# Substitutions in a minibinder against a zinc uptake regulator

The binder covers an exposed β-strand of its target, the largely hydrophobic surface between that strand and a neighboring helix, and several nearby loops. The target is a Fur family transcriptional regulator, the zinc uptake regulator from Burkholderiales.

Target sequence: MRLSAKQQRVLEALRRAEAPLGAYALLDRLRNEDFKTPIQIYRILAQLIKHGLVHRLESINAYIPRSANASQAFTLFAICDNCGHVDELSDSNLGKRVSQCAQGRKFVLASTAVEIRGLCSACVSVANTQGNRAAGAH

Starting binder sequence: QEPSASYRFYIRSRFRNGDSVELEAEEPMPGFRVDPRSLDRLLALLERAIREFERLIRAFLRRQ

Predicted starting complex, target first:
């Protein structure tokens, strides 16, 4: 599959960011590359999502890149509320449970996404250190 | 800046016709850790959200 120059620039910006970016953050990063309005960014993102190269994280209204080999049927995302780190997790049993729940109906299940928000191990360690310091500083 | 005291779950299933079912839920917990023991606890908390989501899917399919 061949991407347009604008599609490639957006995808590269997401890959370089190492954290999810919203549309306005993308616009700010790409402004001097002939992106002027949020509408242009949203159009490109919609195209990249249709190609399976970008995923929109609904709970934080931000976008992450996907590998071409990423599963589209059932995906879990663990999102750190402090640093924005996202782990993509998989669990075949949960995927099977959800797909089996919809099996045999008129409708065909295309995909399921689960987004889980909390603190990653690093940010939990920092929070515990600050809490321990407050509690232990007698 | 205090750490989050809860997990927030967002679950969405999309069907090929463009319809979707979604759930947003919150479970209290004093932190999130990405390691094998934290994953087990996270899956246990997610179990309640998944069961509720399965009920929503079934209700949606019955209305169609």
């Amino acid at each position: 599959m061949r991407l347009s120059a604008k599609q490639q620039r957006v995808l590269e910006a997401l890959r370089r960011a190492e954290a999810p970016l919203g549309a306005y953050a993308l616009l700010d990063r790409l402004r001097n590359e002939d992106f002027k309005t949020p509408i242009q960014i949203y159009r490109i993102l919609a195209q990249l999502i249709k190609h399976g190269l970008v995923h929109r994280l609904e709970s934080i209204n931000a976008y992450i890149p996907r590998s071409a080999n990423a599963s589209q049927a059932f995906t879990l995302f663990a999102i750190c509320d402090n640093c924005g780190h996202v782990d993509e997790l998989s669990d075949s049993n949960l995927g099977k449970r959800v797909s089996q729940c919809a099996q045999g109906r008129k409708f065909v299940l295309a995909s399921t996404a689960v987004e889980i928000r909390g603190l990653c191990s690093a940010c939990v360690s920092v929070a515990n250190t600050q809490g321990n310091r407050a509690a232990g500083a007698h | 800046q205090e750490p989050s005291a809860s997990y927030r779950f967002y679950i969405r299933s999309r069907f090929r016709n463009g319809d979707s079912v979604e759930l947003e839920a919150e479970e209290p917990m004093p932190g999130f850790r990405v390691d094998p023991r934290s994953l087990d606890r996270l899956l246990a908390l997610l179990e309640r959200a998944i069961r509720e989501f399965e009920r929503l899917i079934r209700a949606f399919l019955r209305r169609q």

This 64-residue minibinder pairs a strand with the target's strand and lays a helix alongside. All structures and outcomes here are predictions, with no measured affinities behind them. Each mutant is made from the running best, initially the starting design, and compared with it.

1. What does S4T/L39Y/E54D do to the starting design? It is predicted to be harmful. In the binder's helix, Asp54 still touches target Cys101 but loses the salt bridge and packing that Glu54 has with target Arg97. Binder Tyr39 keeps the contact with target Leu89 and adds a hydrogen bond to Asp91, while position 4 stays off the interface. Aspartate's shorter reach may be the cost, though it is not tested alone.

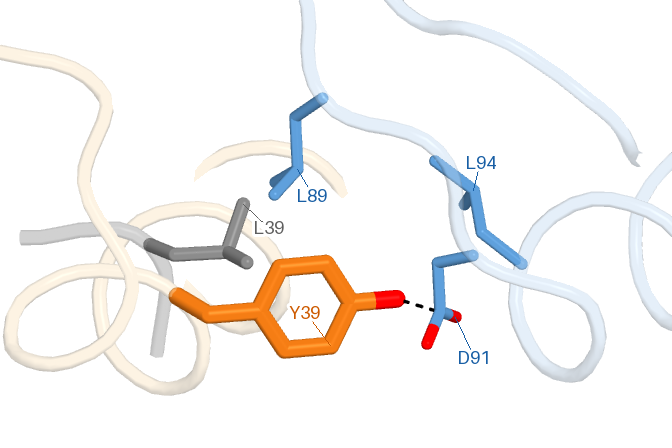
L39Y is shown near target Leu89, Asp91 and Leu94, with the old side chain gray, the new one orange and target residues blue. Throughout, dashed lines are the polar contacts of just the one model drawn; a bond that most other predictions lack is treated as absent in the text.

2. How does F15N/R16L/L46A fare? The calculation strongly disfavors it. In the running best, binder Phe15 rests against target Phe107, Val108 and Leu109, binder Arg16 against Val108 and Ala110, and binder Leu46 against Val114 and Ile116. The mutant cannot be placed reliably on the target, plausibly because asparagine and alanine give up much of this nonpolar packing.

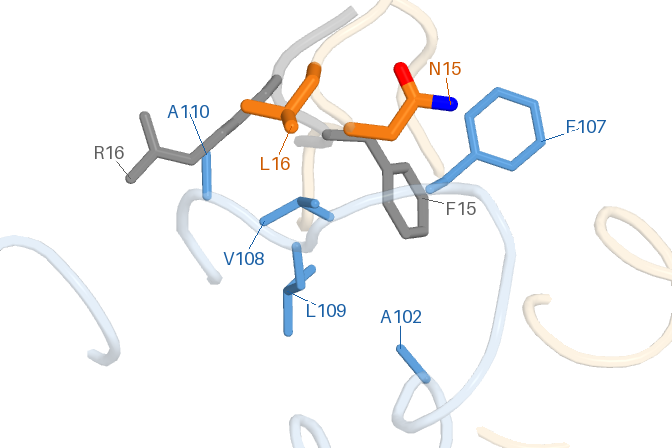
F15N/R16L is overlaid on the earlier pose, beside target Ala102 and Phe107 to Ala110.

3. What follows from S4I/V34N/E47Q? It is predicted to be harmless, but brings no gain and is not kept. Binder position 4 remains without a steady partner, and loop position 34 exchanges one set of glancing contacts for another. Binder Gln47 loses the salt bridge to target Arg97, suggesting that this charge pair is dispensable.

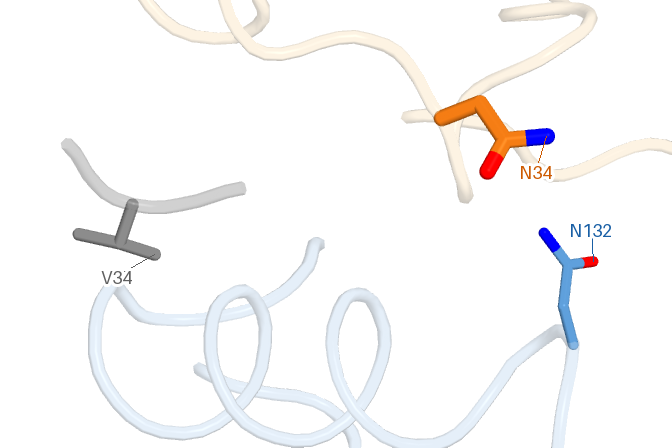
V34N is shown with target Asn132.

4. What is the effect of R12F in the binder's strand? This substitution is disfavored by the calculation. Binder Arg12 forms a salt bridge with target Glu58 and a backbone hydrogen bond with Ala113, whereas the mutant has no dependable binding mode. Phenylalanine suits a strand but cannot pair with a carboxylate, so the charge probably matters.

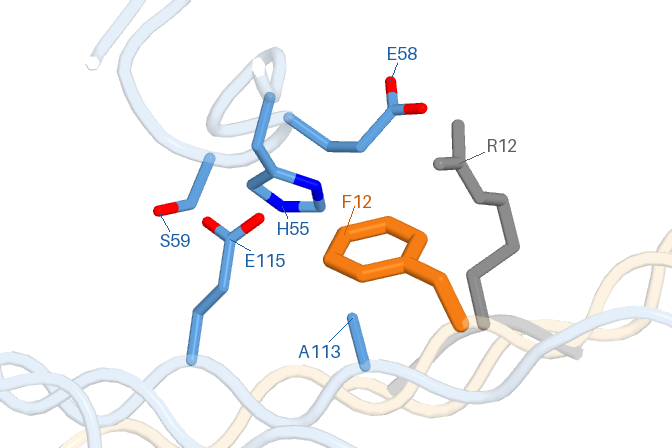
R12F appears with target residues including Glu58, Ala113 and Glu115.

5. How does R8D/F9Q/F53M compare? It is predicted to be very harmful. Beforehand, binder Arg8 pairs its backbone with target Arg117, binder Phe9 lies against target Ile116, and binder Phe53 grazes target Val98. The mutant's placement is uncertain. Polar glutamine may spoil the packing at position 9, but any of the substitutions could contribute.

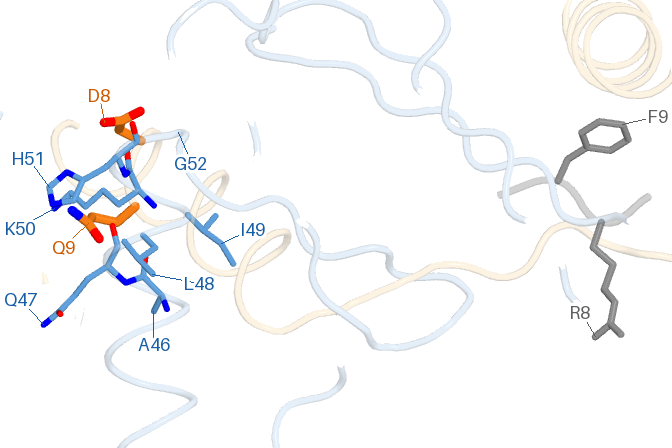
R8D/F9Q is overlaid on the earlier pose, with target Ala46 to Gly52 drawn.

6. What happens with F15L alone? It is strongly disfavored by the calculation. The binder's ring normally sits on target Phe107, Val108 and Leu109, and with leucine no convincing complex emerges. Hydrophobicity alone therefore seems insufficient, and the patch may need the size and flat face of an aromatic ring.

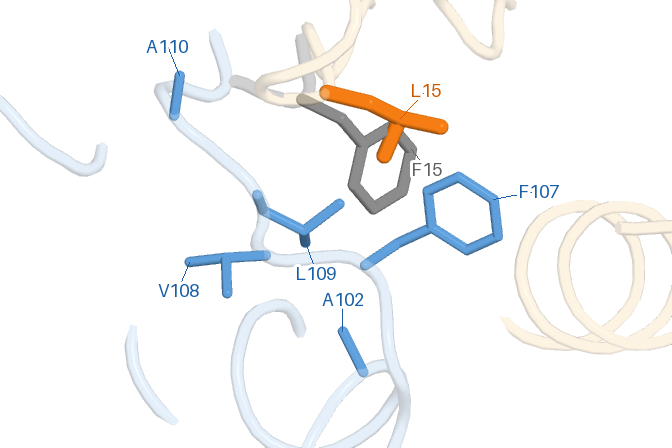
F15L is shown beside target Ala102 and Phe107 to Ala110.

7. Where does S13Y leave the design? The substitution is predicted to be very harmful. Binder Ser13, within the paired strand, forms a hydrogen bond to target Thr112, and the tyrosine mutant finds no well-defined position. Both side chains carry a hydroxyl, so bulk is the likelier problem.

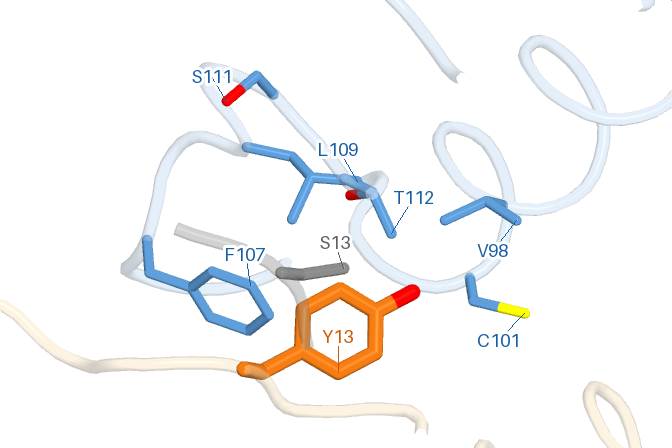
S13Y appears among target residues including Val98, Leu109 and Thr112.

8. What does the calculation make of E54P? It strongly disfavors the mutant. Binder Glu54 pairs with target Arg97 and touches Cys101, while the proline version has no reliable pose. Proline removes the charge and also lacks the backbone amide hydrogen that a helix uses, so the damage may extend to the fold.

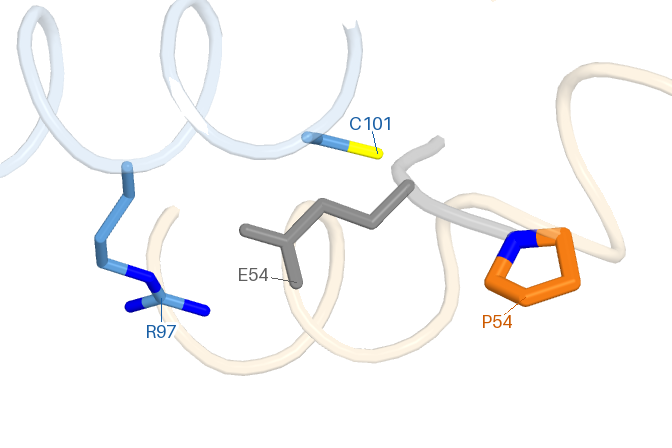
E54P is overlaid on the earlier pose, next to target Arg97 and Cys101.

9. How does I50M in the binder's helix turn out? It is predicted to be helpful, and the mutant becomes the running best. Binder Met50 meets target Leu94, just as isoleucine does, so the contacts do not explain the gain. A longer, unbranched side chain may fit this surface more comfortably.

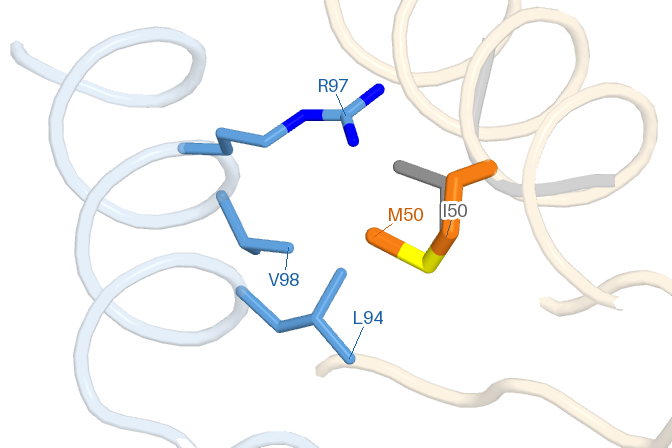
I50M is shown with target Leu94, Arg97 and Val98.

10. What does Q64N do at the binder's C-terminus? The calculation is indifferent to it, and Gln64 stays. Binder Asn64 still lies against target Phe107 and adds a hydrogen bond, involving backbone, with Lys106. Such a bond at a chain end may be worth little in competition with water.

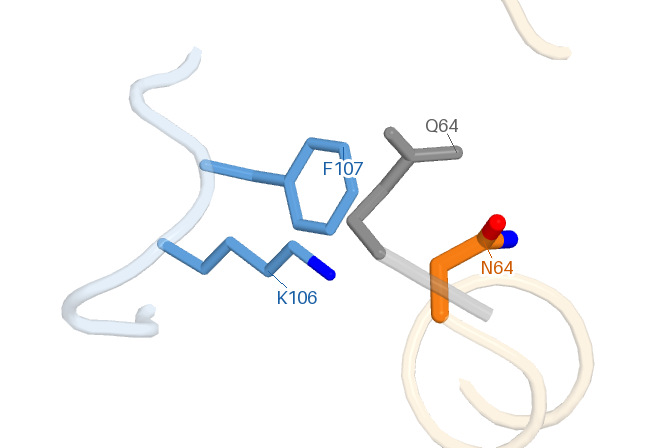
Q64N is shown beside target Lys106 and Phe107.

11. What comes of L61I? It is predicted to be harmless, leaving the running best unchanged. Either isomer at this binder helix position covers target Ala102 and Phe107. Elsewhere, binder Leu39 loses touch with target Leu89 at no evident net cost.

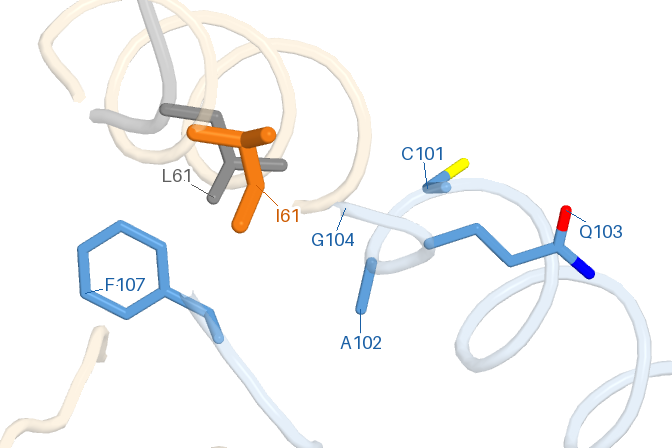
L61I appears with target Cys101 to Gly104 and Phe107.

12. How does the design respond to Y7V? The mutant is favored by the calculation and becomes the running best, carrying Met50 with it. Binder Tyr7 leans on target Gly118, whereas Val7 only brushes target Ile116 and Arg117. Added contact is thus no explanation, but valine's preference for strands may help.

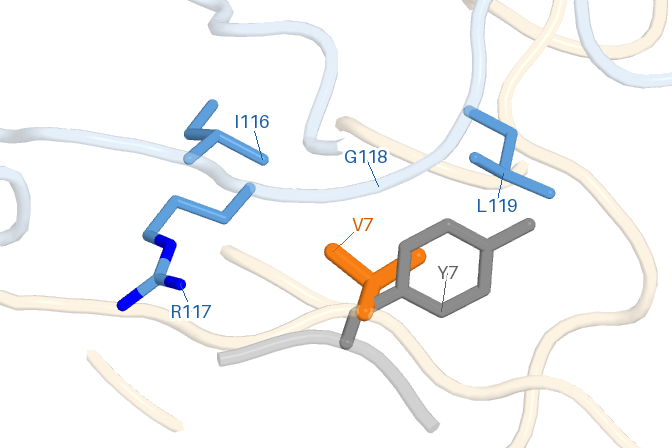
Y7V is shown along target Ile116 to Leu119.

13. What is the outcome of Y10H/E54R/F60H? Together these are predicted to be very harmful. Binder His10 keeps the backbone bond to target Glu115 but loses tyrosine's packing against Glu58 and Glu115. Binder Arg54 gives up the salt bridge to target Arg97, and binder His60 lets go of target Phe107. Binder Met50 also parts from target Leu94. With losses so widespread, no single substitution can be blamed.

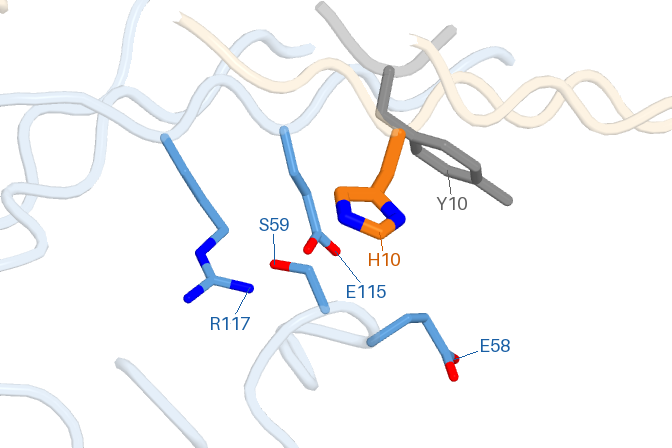
Y10H appears with target Glu58, Ser59, Glu115 and Arg117.

14. What does the charge reversal R14E do? It is predicted to be harmless, and is not carried forward. Binder Glu14 loses arginine's salt bridge to target Glu58 but retains the backbone bonds to Ala110 and Ser111. This strand position appears to work mainly through its backbone.

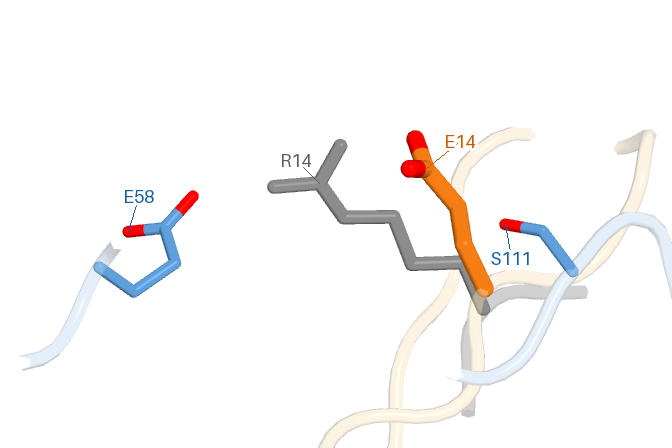
R14E is shown with target Glu58 and Ser111.

15. How does Y10R/P36A/L61I fare? The calculation favors it, and all three substitutions join the running best. Binder Arg10 keeps the backbone bond to target Glu115, and its side chain lies against Glu58 and Ser59, an acidic neighborhood that may suit it even without a salt bridge. Binder Ala36 gains packing and a backbone hydrogen bond with target Asp87, both absent with proline, and nearby binder Val34 settles onto target Ile116 and Arg117. Binder Ile61 keeps leucine's contacts. Since L61I alone is neutral in an earlier background, the gain probably comes from one or both of the others.

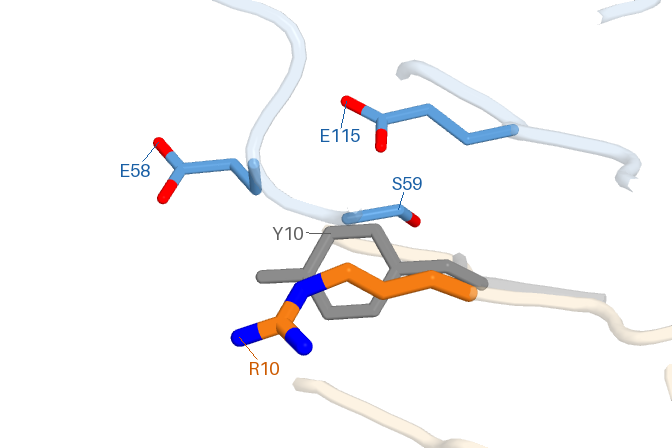
Y10R is shown beside target Glu58, Ser59 and Glu115.

16. What results from R14F/L43Y/Q64K? This mutant is disfavored by the calculation. Binder Tyr43 and Lys64 keep their predecessors' packing and add hydrogen bonds to target Asp91 and Lys106, respectively. Binder Phe14 loses the salt bridge to target Glu58, but R14E does so without penalty. The contacts leave the result unexplained.

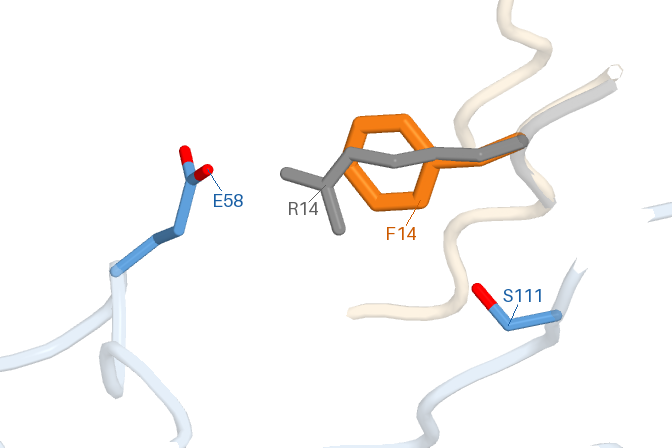
R14F appears with target Glu58 and Ser111.

17. What is the effect of L43P? It is predicted to be harmful. Binder Leu43 sits against target Asp91 and Leu94, while proline only skims Asp91. Binder Val34 also shifts from target Ala78, Ile116 and Arg117 to Cys80 and Leu119. Lost packing and a distorted helix are both plausible causes.

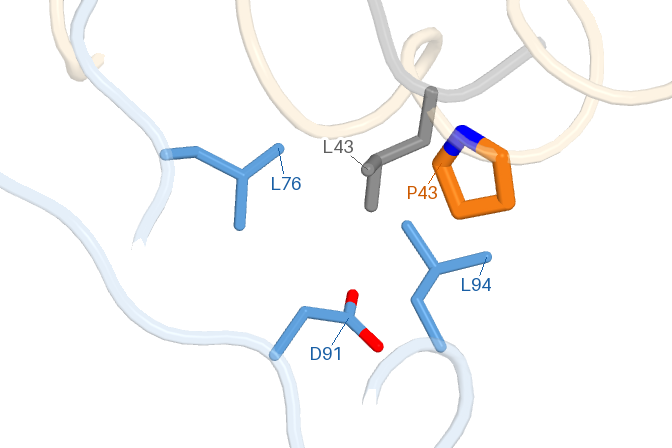
L43P is shown with target Leu76, Asp91 and Leu94.

18. How does F15R turn out? The calculation strongly disfavors it. Binder Phe15 nestles among target Ala102, Phe107, Val108 and Leu109, and the arginine mutant yields no trustworthy complex. A flexible, charged side chain is presumably a poor replacement for the ring on this nonpolar patch.

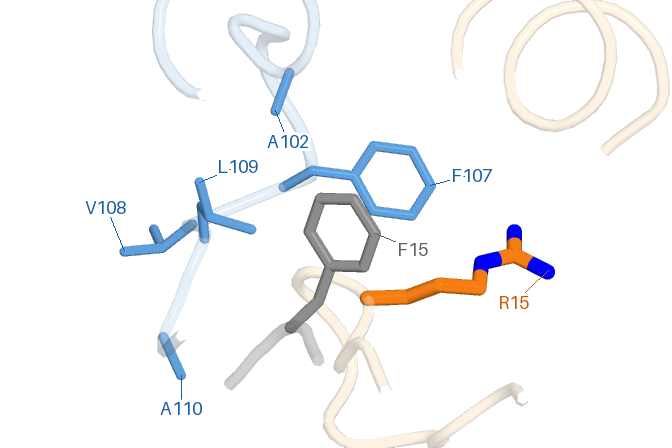
F15R is overlaid on the earlier pose, beside target Ala102 and Phe107 to Ala110.

The best design overall is mutant 15, which carries Y7V/Y10R/P36A/I50M/L61I. The calculation strongly favors it over the start and models its interface with confidence.

Final binder sequence: QEPSASVRFRIRSRFRNGDSVELEAEEPMPGFRVDARSLDRLLALLERAMREFERLIRAFIRRQ

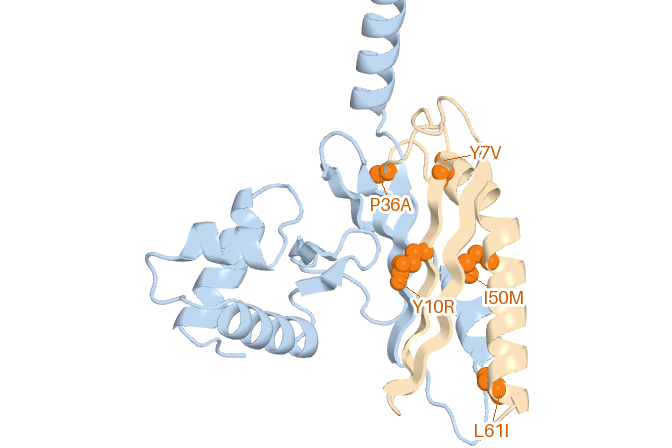
The final complex is shown with the target pale blue, the binder pale orange and the side chains that differ from the start as orange spheres.

Against this target, the predictions favor a binder whose residues 8 to 16 pair with the target's backbone from Arg117 to Val108. Along that stretch, single substitutions point to an aromatic Phe15, a small polar Ser13 and a positive Arg12 near target Glu58. Valine is preferred to tyrosine at binder position 7, and position 14 accepts either charge. Binder Arg10 and Ala36 are favored as part of a combination.

On the binder's helix, the favored design sets nonpolar Leu43 and Met50 against target Leu94, and position 61 takes leucine or isoleucine against target Ala102 and Phe107. Binder Glu54, facing target Arg97, seems worth keeping, although no mutant isolates its charge. The predictions argue against replacing the ring at binder position 15, adding bulk at 13, trading the charge at 12 for a ring, or putting proline in the helix.